Biochemist: The target is a DNA-binding response regulator from Actinomycetota, possibly just one domain of it.

Target sequence: MTRVVAFVPDLMDRSRLMGTPGLELADRLEDLQAAATGAQLVLIDLSRPGALEVVPSLAPTPVIGFASHVDRDLLAAARRAGCARAVPRSTVLARRDGLERLLDDQSEDGPA

Starting binder: SMSFEELFEEVARRARGQSEDVRRQVEKVLRIIRREYEEAAGSEGAEEKERELIGMLEYVLRYIEKNQ

In silico complex, binder last:
């Protein structure tokens, strides 16, 4: 079982993520649903056309979506679509060796 | 075995044969890789950074081959 399957079409982001143990890159968004069946989690670049719309089809595999930190509406929409987490790109890159731990984080920014 | 410079130049050479979109993406990555390589030069982390950058170049080469 693959640890992470990732749809990240930006070449710079892909090239940094490829060193991550257990991470496999999907080349096309349409391949992601099938690949998600064999994965522990999916990582998806939400900034790409069609990415948000694919998220519901990836259930029950947990999804971490990412986008620009300034795109709060997109990150919120991703949570509504079923992402377990919707985080800035920098968070993904900083935590690439332990992405599954993002699924375990508790938000202290909840209903306060 | 290929040095950083040899691998860098091979990726640059292969990029010139690609579509404009792929070429532009690869050339952007190469500029960033070059900058990081030069910034790391002489630092205590230079060898580790070079190893990371070589891995990135190797991935970019495979990316080019997939998008022929």
């Amino acid at each position: 079982m693959t640890r992470v399957v990732a749809f990240v079409p930006d070449l710079m982001d892909r090239s940094r993520l490829m060193g991550t143990p257990g991470l496999e890159l999907a080349d096309r968004l349409e391949d992601l649903q099938a690949a998600a069946t064999g994965a522990q989690l999916v990582l998806i670049d939400l900034s790409r056309p069609g990415a948000l719309e694919v998220v519901p089809s990836l259930a029950p595999t947990p999804v971490i979506g990412f986008a620009s930190h300034v795109d709060r509406d997109l990150l919120a929409a991703a949570r509504r679509a079923g992402c377990a987490r919707a985080v800035p790109r920098s968070t993904v890159l900083a935590r690439r060796d332990g992405l599954e731990r993002l699924l375990d984080d508790q938000s202290e920014d909840g209903p306060a | 075995s290929m040095s950083f410079e040899e691998l860098f130049e091979e990726v640059a050479r292969r990029a010139r044969g690609q579509s404009e979109d792929v070429r532009r993406q690869v050339e952007k990555v190469l500029r960033i890789i070059r900058r990081e390589y030069e910034e790391a030069a002489g630092s205590e982390g230079a060898e580790e950074k070079e190893r990371e950058l070589i891995g990135m170049l190797e991935y970019v080469l495979r990316y080019i081959e997939k998008n022929q």

Structural biologist: All structures and binding effects discussed here are computed, not measured.

Biochemist: With the starting binder as the template, what does Q25->L/M56->S/Y59->A/R62->I do?

Structural biologist: Predicted affinity decreases sharply, and no reliable pose emerges. On the template's helix 3, M56 rests against target M12, S15 and R16, while Y59 meets target L11, R14, S15, M18 and L25 and hydrogen-bonds to R14. Shrinking both probably hollows out the interface, though the four mutations cannot be separated.

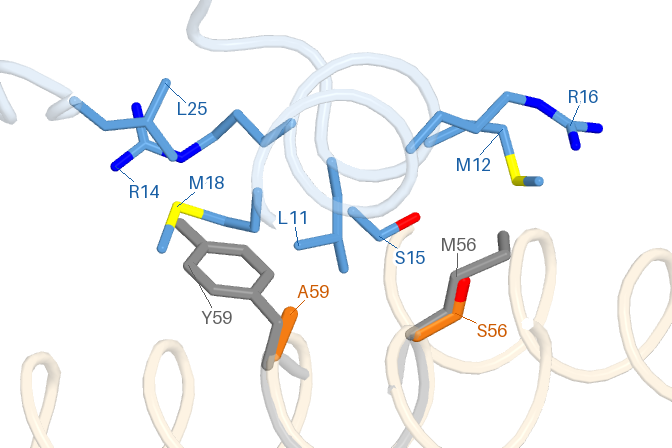
Y59->A/M56->S on the template's pose near target L11, M12, R14 and S15, with old side chains gray, new ones orange and target residues blue. Dashes in these pictures mark polar contacts in a single prediction; the description keeps to bonds found in a majority of the models.

Biochemist: What about R62->S alone?

Structural biologist: The predicted effect is neutral, so the template stays. This helix 3 arginine only grazes target M18, and serine makes no lasting contact, suggesting there is little to lose.

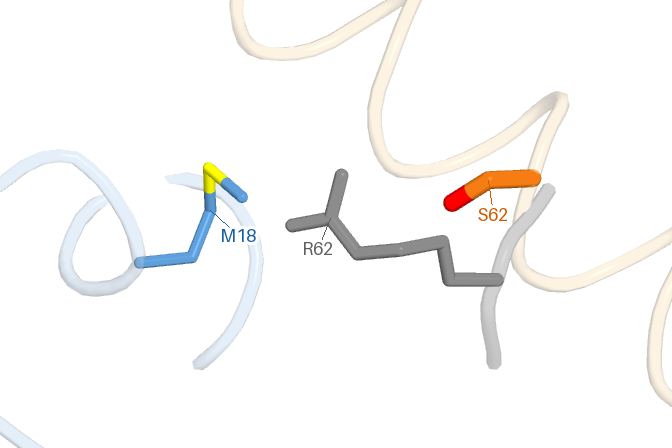
R62->S with target M18.

Biochemist: And F8->H, in helix 1?

Structural biologist: Predicted affinity increases, and this variant becomes the template. Neither side chain keeps contact with the target, so the interface does not explain the gain.

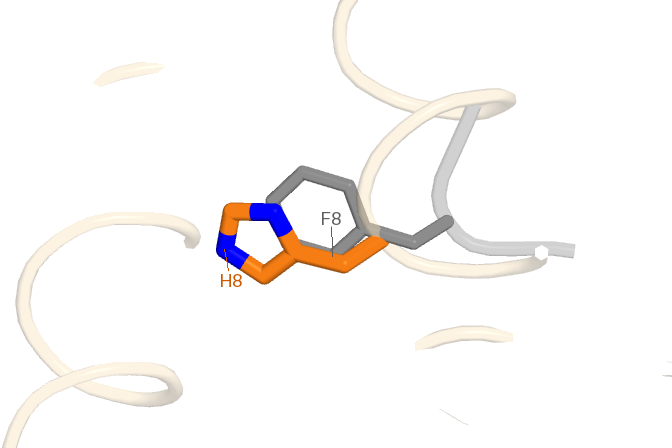
F8->H, with no target residue near enough to draw.

Biochemist: How does Y63->H fare?

Structural biologist: Its predicted effect is negative, and the template keeps tyrosine. Either ring on helix 3 lies against target L11, and binder Q25 now packs there too. The smaller, more polar histidine may be a poorer cover for leucine.

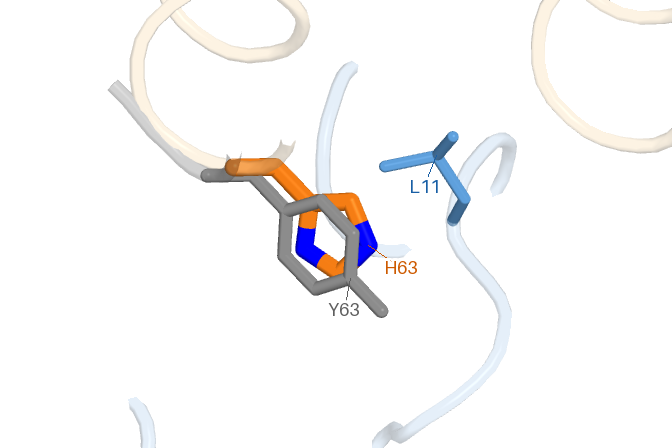
Y63->H with target L11.

Biochemist: What happens with M56->L?

Structural biologist: There is a large decrease in predicted affinity, so leucine is not adopted. It still reaches target S15 and R16 but misses M12, and binder Y59 loses target L11. Binder K49 also leaves the like-charged target R16, apparently without compensating. Leucine's branched shape may fit here less easily than flexible methionine.

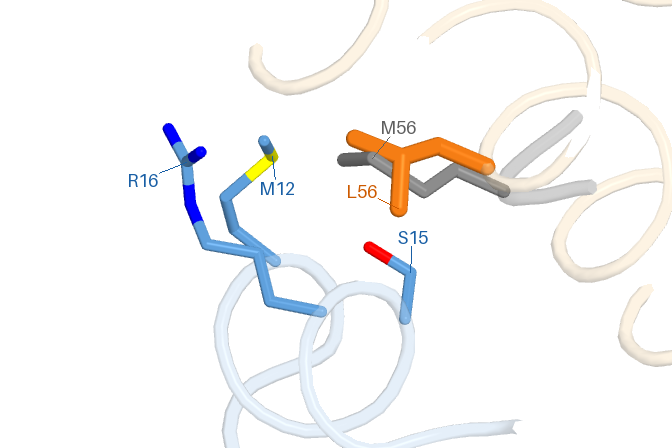
M56->L with target M12, S15 and R16.

Biochemist: And Y59->W?

Structural biologist: The predicted effect is strongly negative, and Y59 stays. The variant cannot be placed on the target with confidence. The bulkier indole may not fit among target L11, S15 and M18, and it may be unable to reproduce tyrosine's hydrogen bond to target R14.

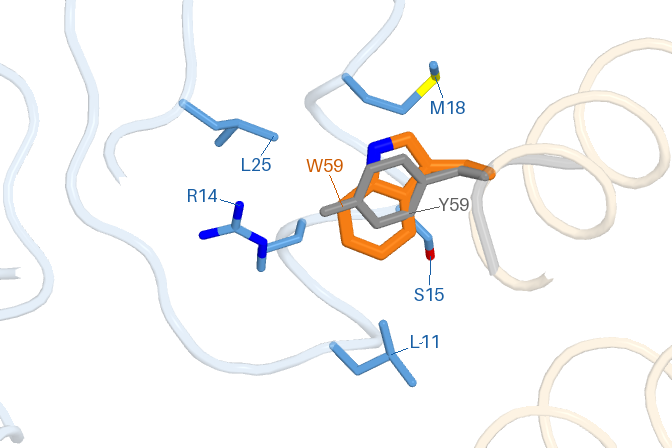
Y59->W on the template's pose, with target L11, R14, S15, M18 and L25.

Biochemist: What comes of I32->L/E52->K/R62->T/K66->Q?

Structural biologist: Predicted affinity decreases steeply, and none is kept. In a shifted pose, position 32 on helix 2 leaves target M12 and merely brushes S15 and M18. Binder E36, E52 and K66 had salt bridges to target R16, R96 and D27 respectively. All disappear, although K52 pairs with target E24. Lost packing and lost charge pairing could both contribute.

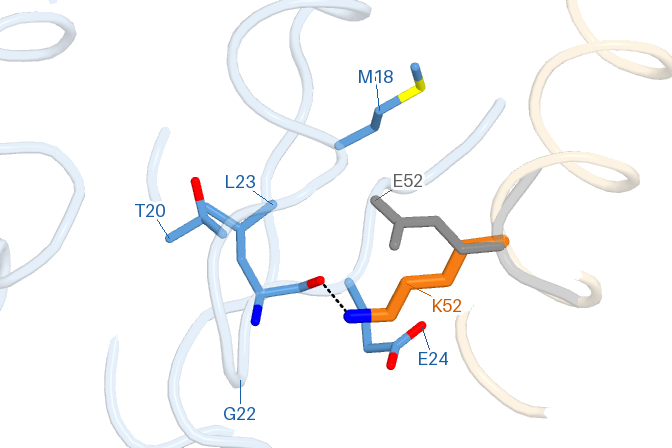
E52->K near target M18, L23 and E24, with the template laid onto the variant's pose.

Biochemist: What comes of I33->Y/M56->A/V60->A/Y63->W?

Structural biologist: The predicted effect is positive, and all four enter the template. Where I33 on helix 2 hardly reaches target M12, Y33 packs against M12 and R16 and hydrogen-bonds to S15. A56 retains only target S15, while A60 and W63 stay on target L11. Binder K28 gains target M12, and binder Q25 now packs against target L11 and hydrogen-bonds to its backbone. Tyrosine may fill space vacated by binder M56, but no single mutation can be credited.

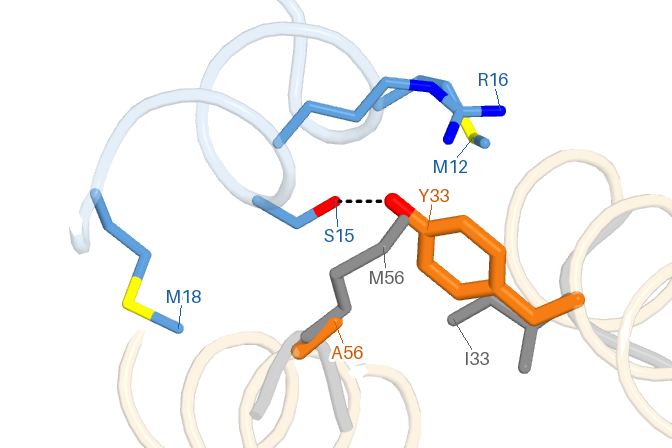
M56->A/I33->Y with target M12, S15, R16 and M18.

Biochemist: How about A15->K?

Structural biologist: Predicted affinity decreases greatly, with no dependable pose, so alanine remains. This helix 1 position has no steady target contact to explain the loss. A long, charged side chain might disturb the binder's own helix packing.

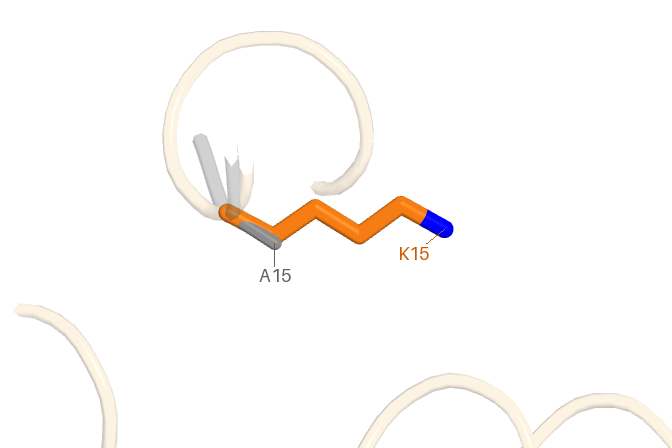
A15->K on the template's pose, with no target residue near enough to draw.

Biochemist: What does Y59->F do?

Structural biologist: It has a large negative predicted effect and is set aside. Phenylalanine still touches target L11 and R14, but loses S15, M18 and the hydrogen bond to R14. The pose shifts, taking binder Q25 off target L11 and binder Y33 off target M12. Since only a hydroxyl is removed, that group probably helps hold the binder in register.

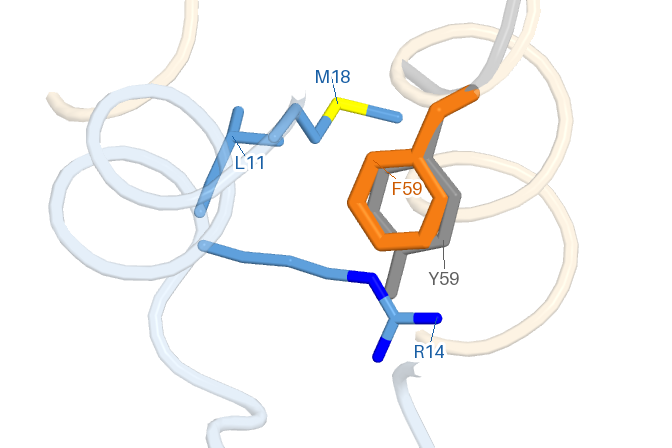
Y59->F near target L11, R14 and M18, with the template laid onto the variant's pose.

Biochemist: And E47->A/E50->D/A60->V/I64->L?

Structural biologist: Predicted affinity decreases, leaving the template unchanged. The binder docks differently, with V60 against target S15 where A60 meets L11. The other three positions, also on helix 3, make no regular target contact before or after. Valine is present at 60 in earlier templates, so any difficulty with it probably depends on its neighbours.

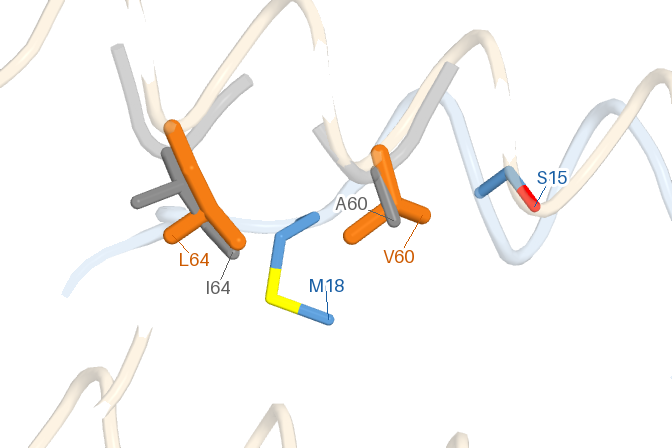
A60->V/I64->L near target S15 and M18, with the template laid onto the variant's pose.

Biochemist: How does the binder respond to R14->L/K66->A/N67->R/Q68->L?

Structural biologist: The predicted effect is negative, so these are dropped. Of the four original residues, only K66 on helix 3 engages the target, and alanine removes its salt bridge to D27. Binder A60 also loses target L11, while Y59 gains target L25. The missing bridge is a plausible cause, but it is not isolated.

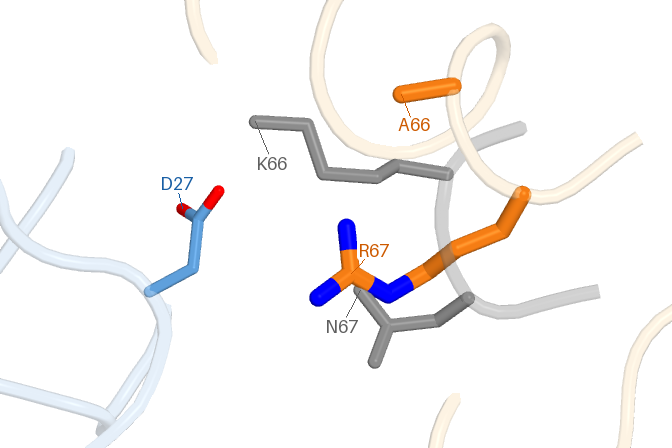
K66->A/N67->R with target D27.

Biochemist: What about V29->I/I32->L/Y59->H/A60->W?

Structural biologist: Predicted affinity decreases drastically, no trustworthy pose is found, and the template stands. The original residues together surround target L11 and M12. Larger side chains at 29 and 60 could crowd that patch, and histidine may not replace tyrosine's bond to target R14, but their shares are unknown.

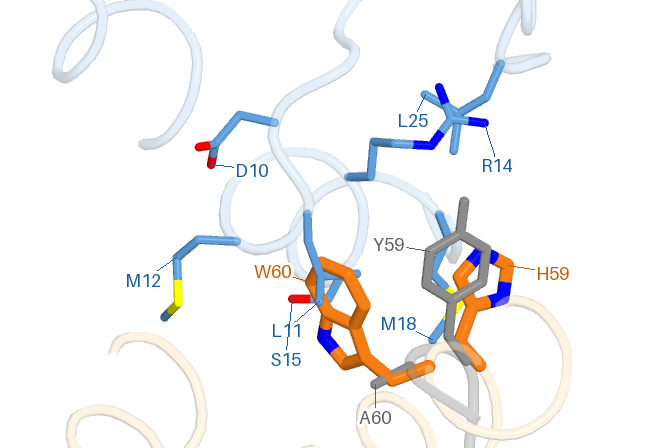
Y59->H/A60->W on the template's pose, near target L11, M12, R14 and S15.

Biochemist: And K66->Y by itself?

Structural biologist: The predicted effect is strongly negative, with the pose left uncertain, so lysine is retained. Neutral tyrosine cannot form the salt bridge to target D27. Because the variant containing A66 suffers less, the ring's bulk may add a cost of its own.

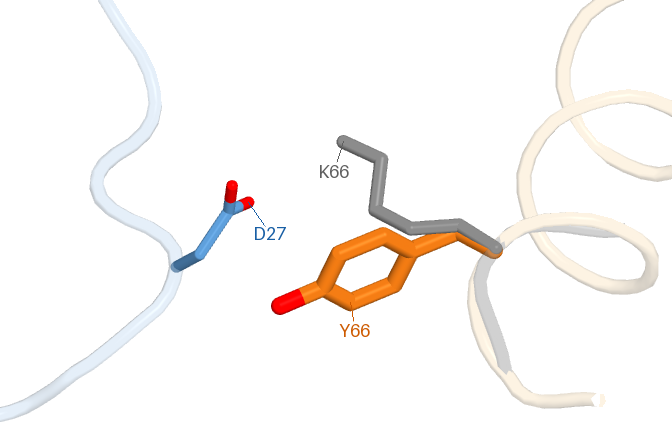
K66->Y on the template's pose, with target D27.

Biochemist: What happens with Q25->R?

Structural biologist: Predicted affinity decreases by a wide margin, and Q25 stays. From helix 2, glutamine lies against target L11 and bonds to its backbone. Arginine, in a different pose, bonds to the backbone of target S57 and A59 and rests on P60. Its length and charge may be poorly suited to the spot beside L11.

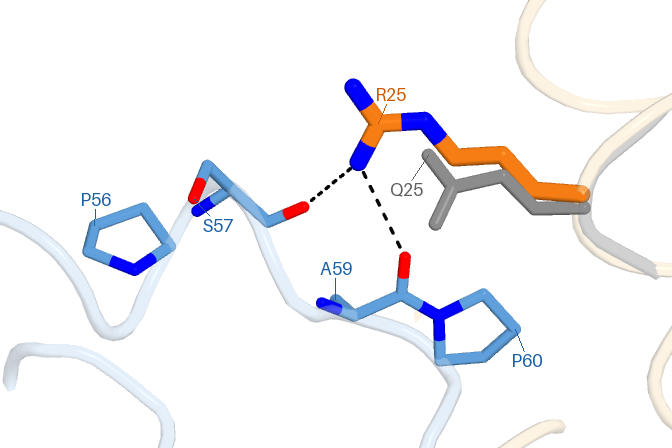
Q25->R near target P56, S57, A59 and P60, with the template laid onto the variant's pose.

Biochemist: How does I32->V fare?

Structural biologist: Predicted affinity increases, and valine joins the template. Both side chains pack against target M12, so the contacts give no clear reason. Valine keeps the beta branch with one carbon fewer and may simply fit more comfortably.

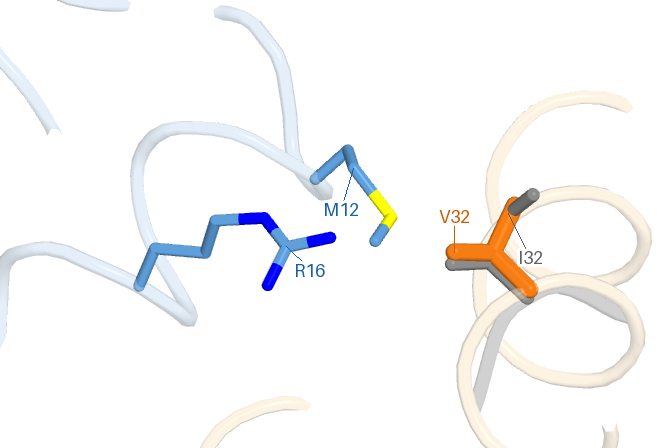
I32->V with target M12 and R16.

Biochemist: Which design is best overall?

Structural biologist: The one carrying F8->H/I32->V/I33->Y/M56->A/V60->A/Y63->W. Its predicted affinity is far above that of the starting binder, and its interface is modelled with confidence.

Final binder: SMSFEELHEEVARRARGQSEDVRRQVEKVLRVYRREYEEAAGSEGAEEKERELIGALEYALRWIEKNQ

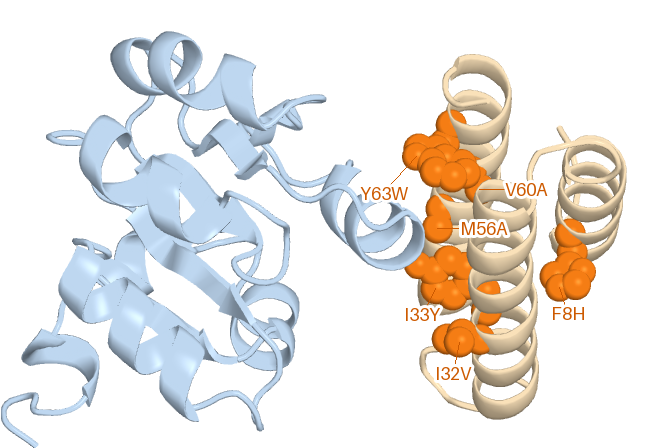
The whole final complex, with the target pale blue, the binder pale orange and side chains that differ from the start as orange spheres.

Biochemist: What does this target want from a binder?

Structural biologist: The predictions favor close packing around target L11 and M12 from helices 2 and 3. Binder V29 touches both, compact V32 and the side chain of K28 cover M12, and a large aromatic at 63 covers L11. They also favor tyrosine at 33, reaching target M12, S15 and R16, in combination with alanines at 56 and 60 and tryptophan at 63.

Polar contacts appear to set the orientation. The clearest preference is for tyrosine at 59, hydrogen-bonded to target R14, supported by glutamine at 25 on the backbone of target L11. The favored design also pairs glutamates at 36 and 52 with target R16 and R96, and lysine at 66 with target D27. Away from the interface, histidine is preferred to phenylalanine at 8.

The predictions argue against replacing binder Y59, even with another aromatic, and against leucine at 56, histidine at 63, arginine at 25, tyrosine at 66 and lysine at 15.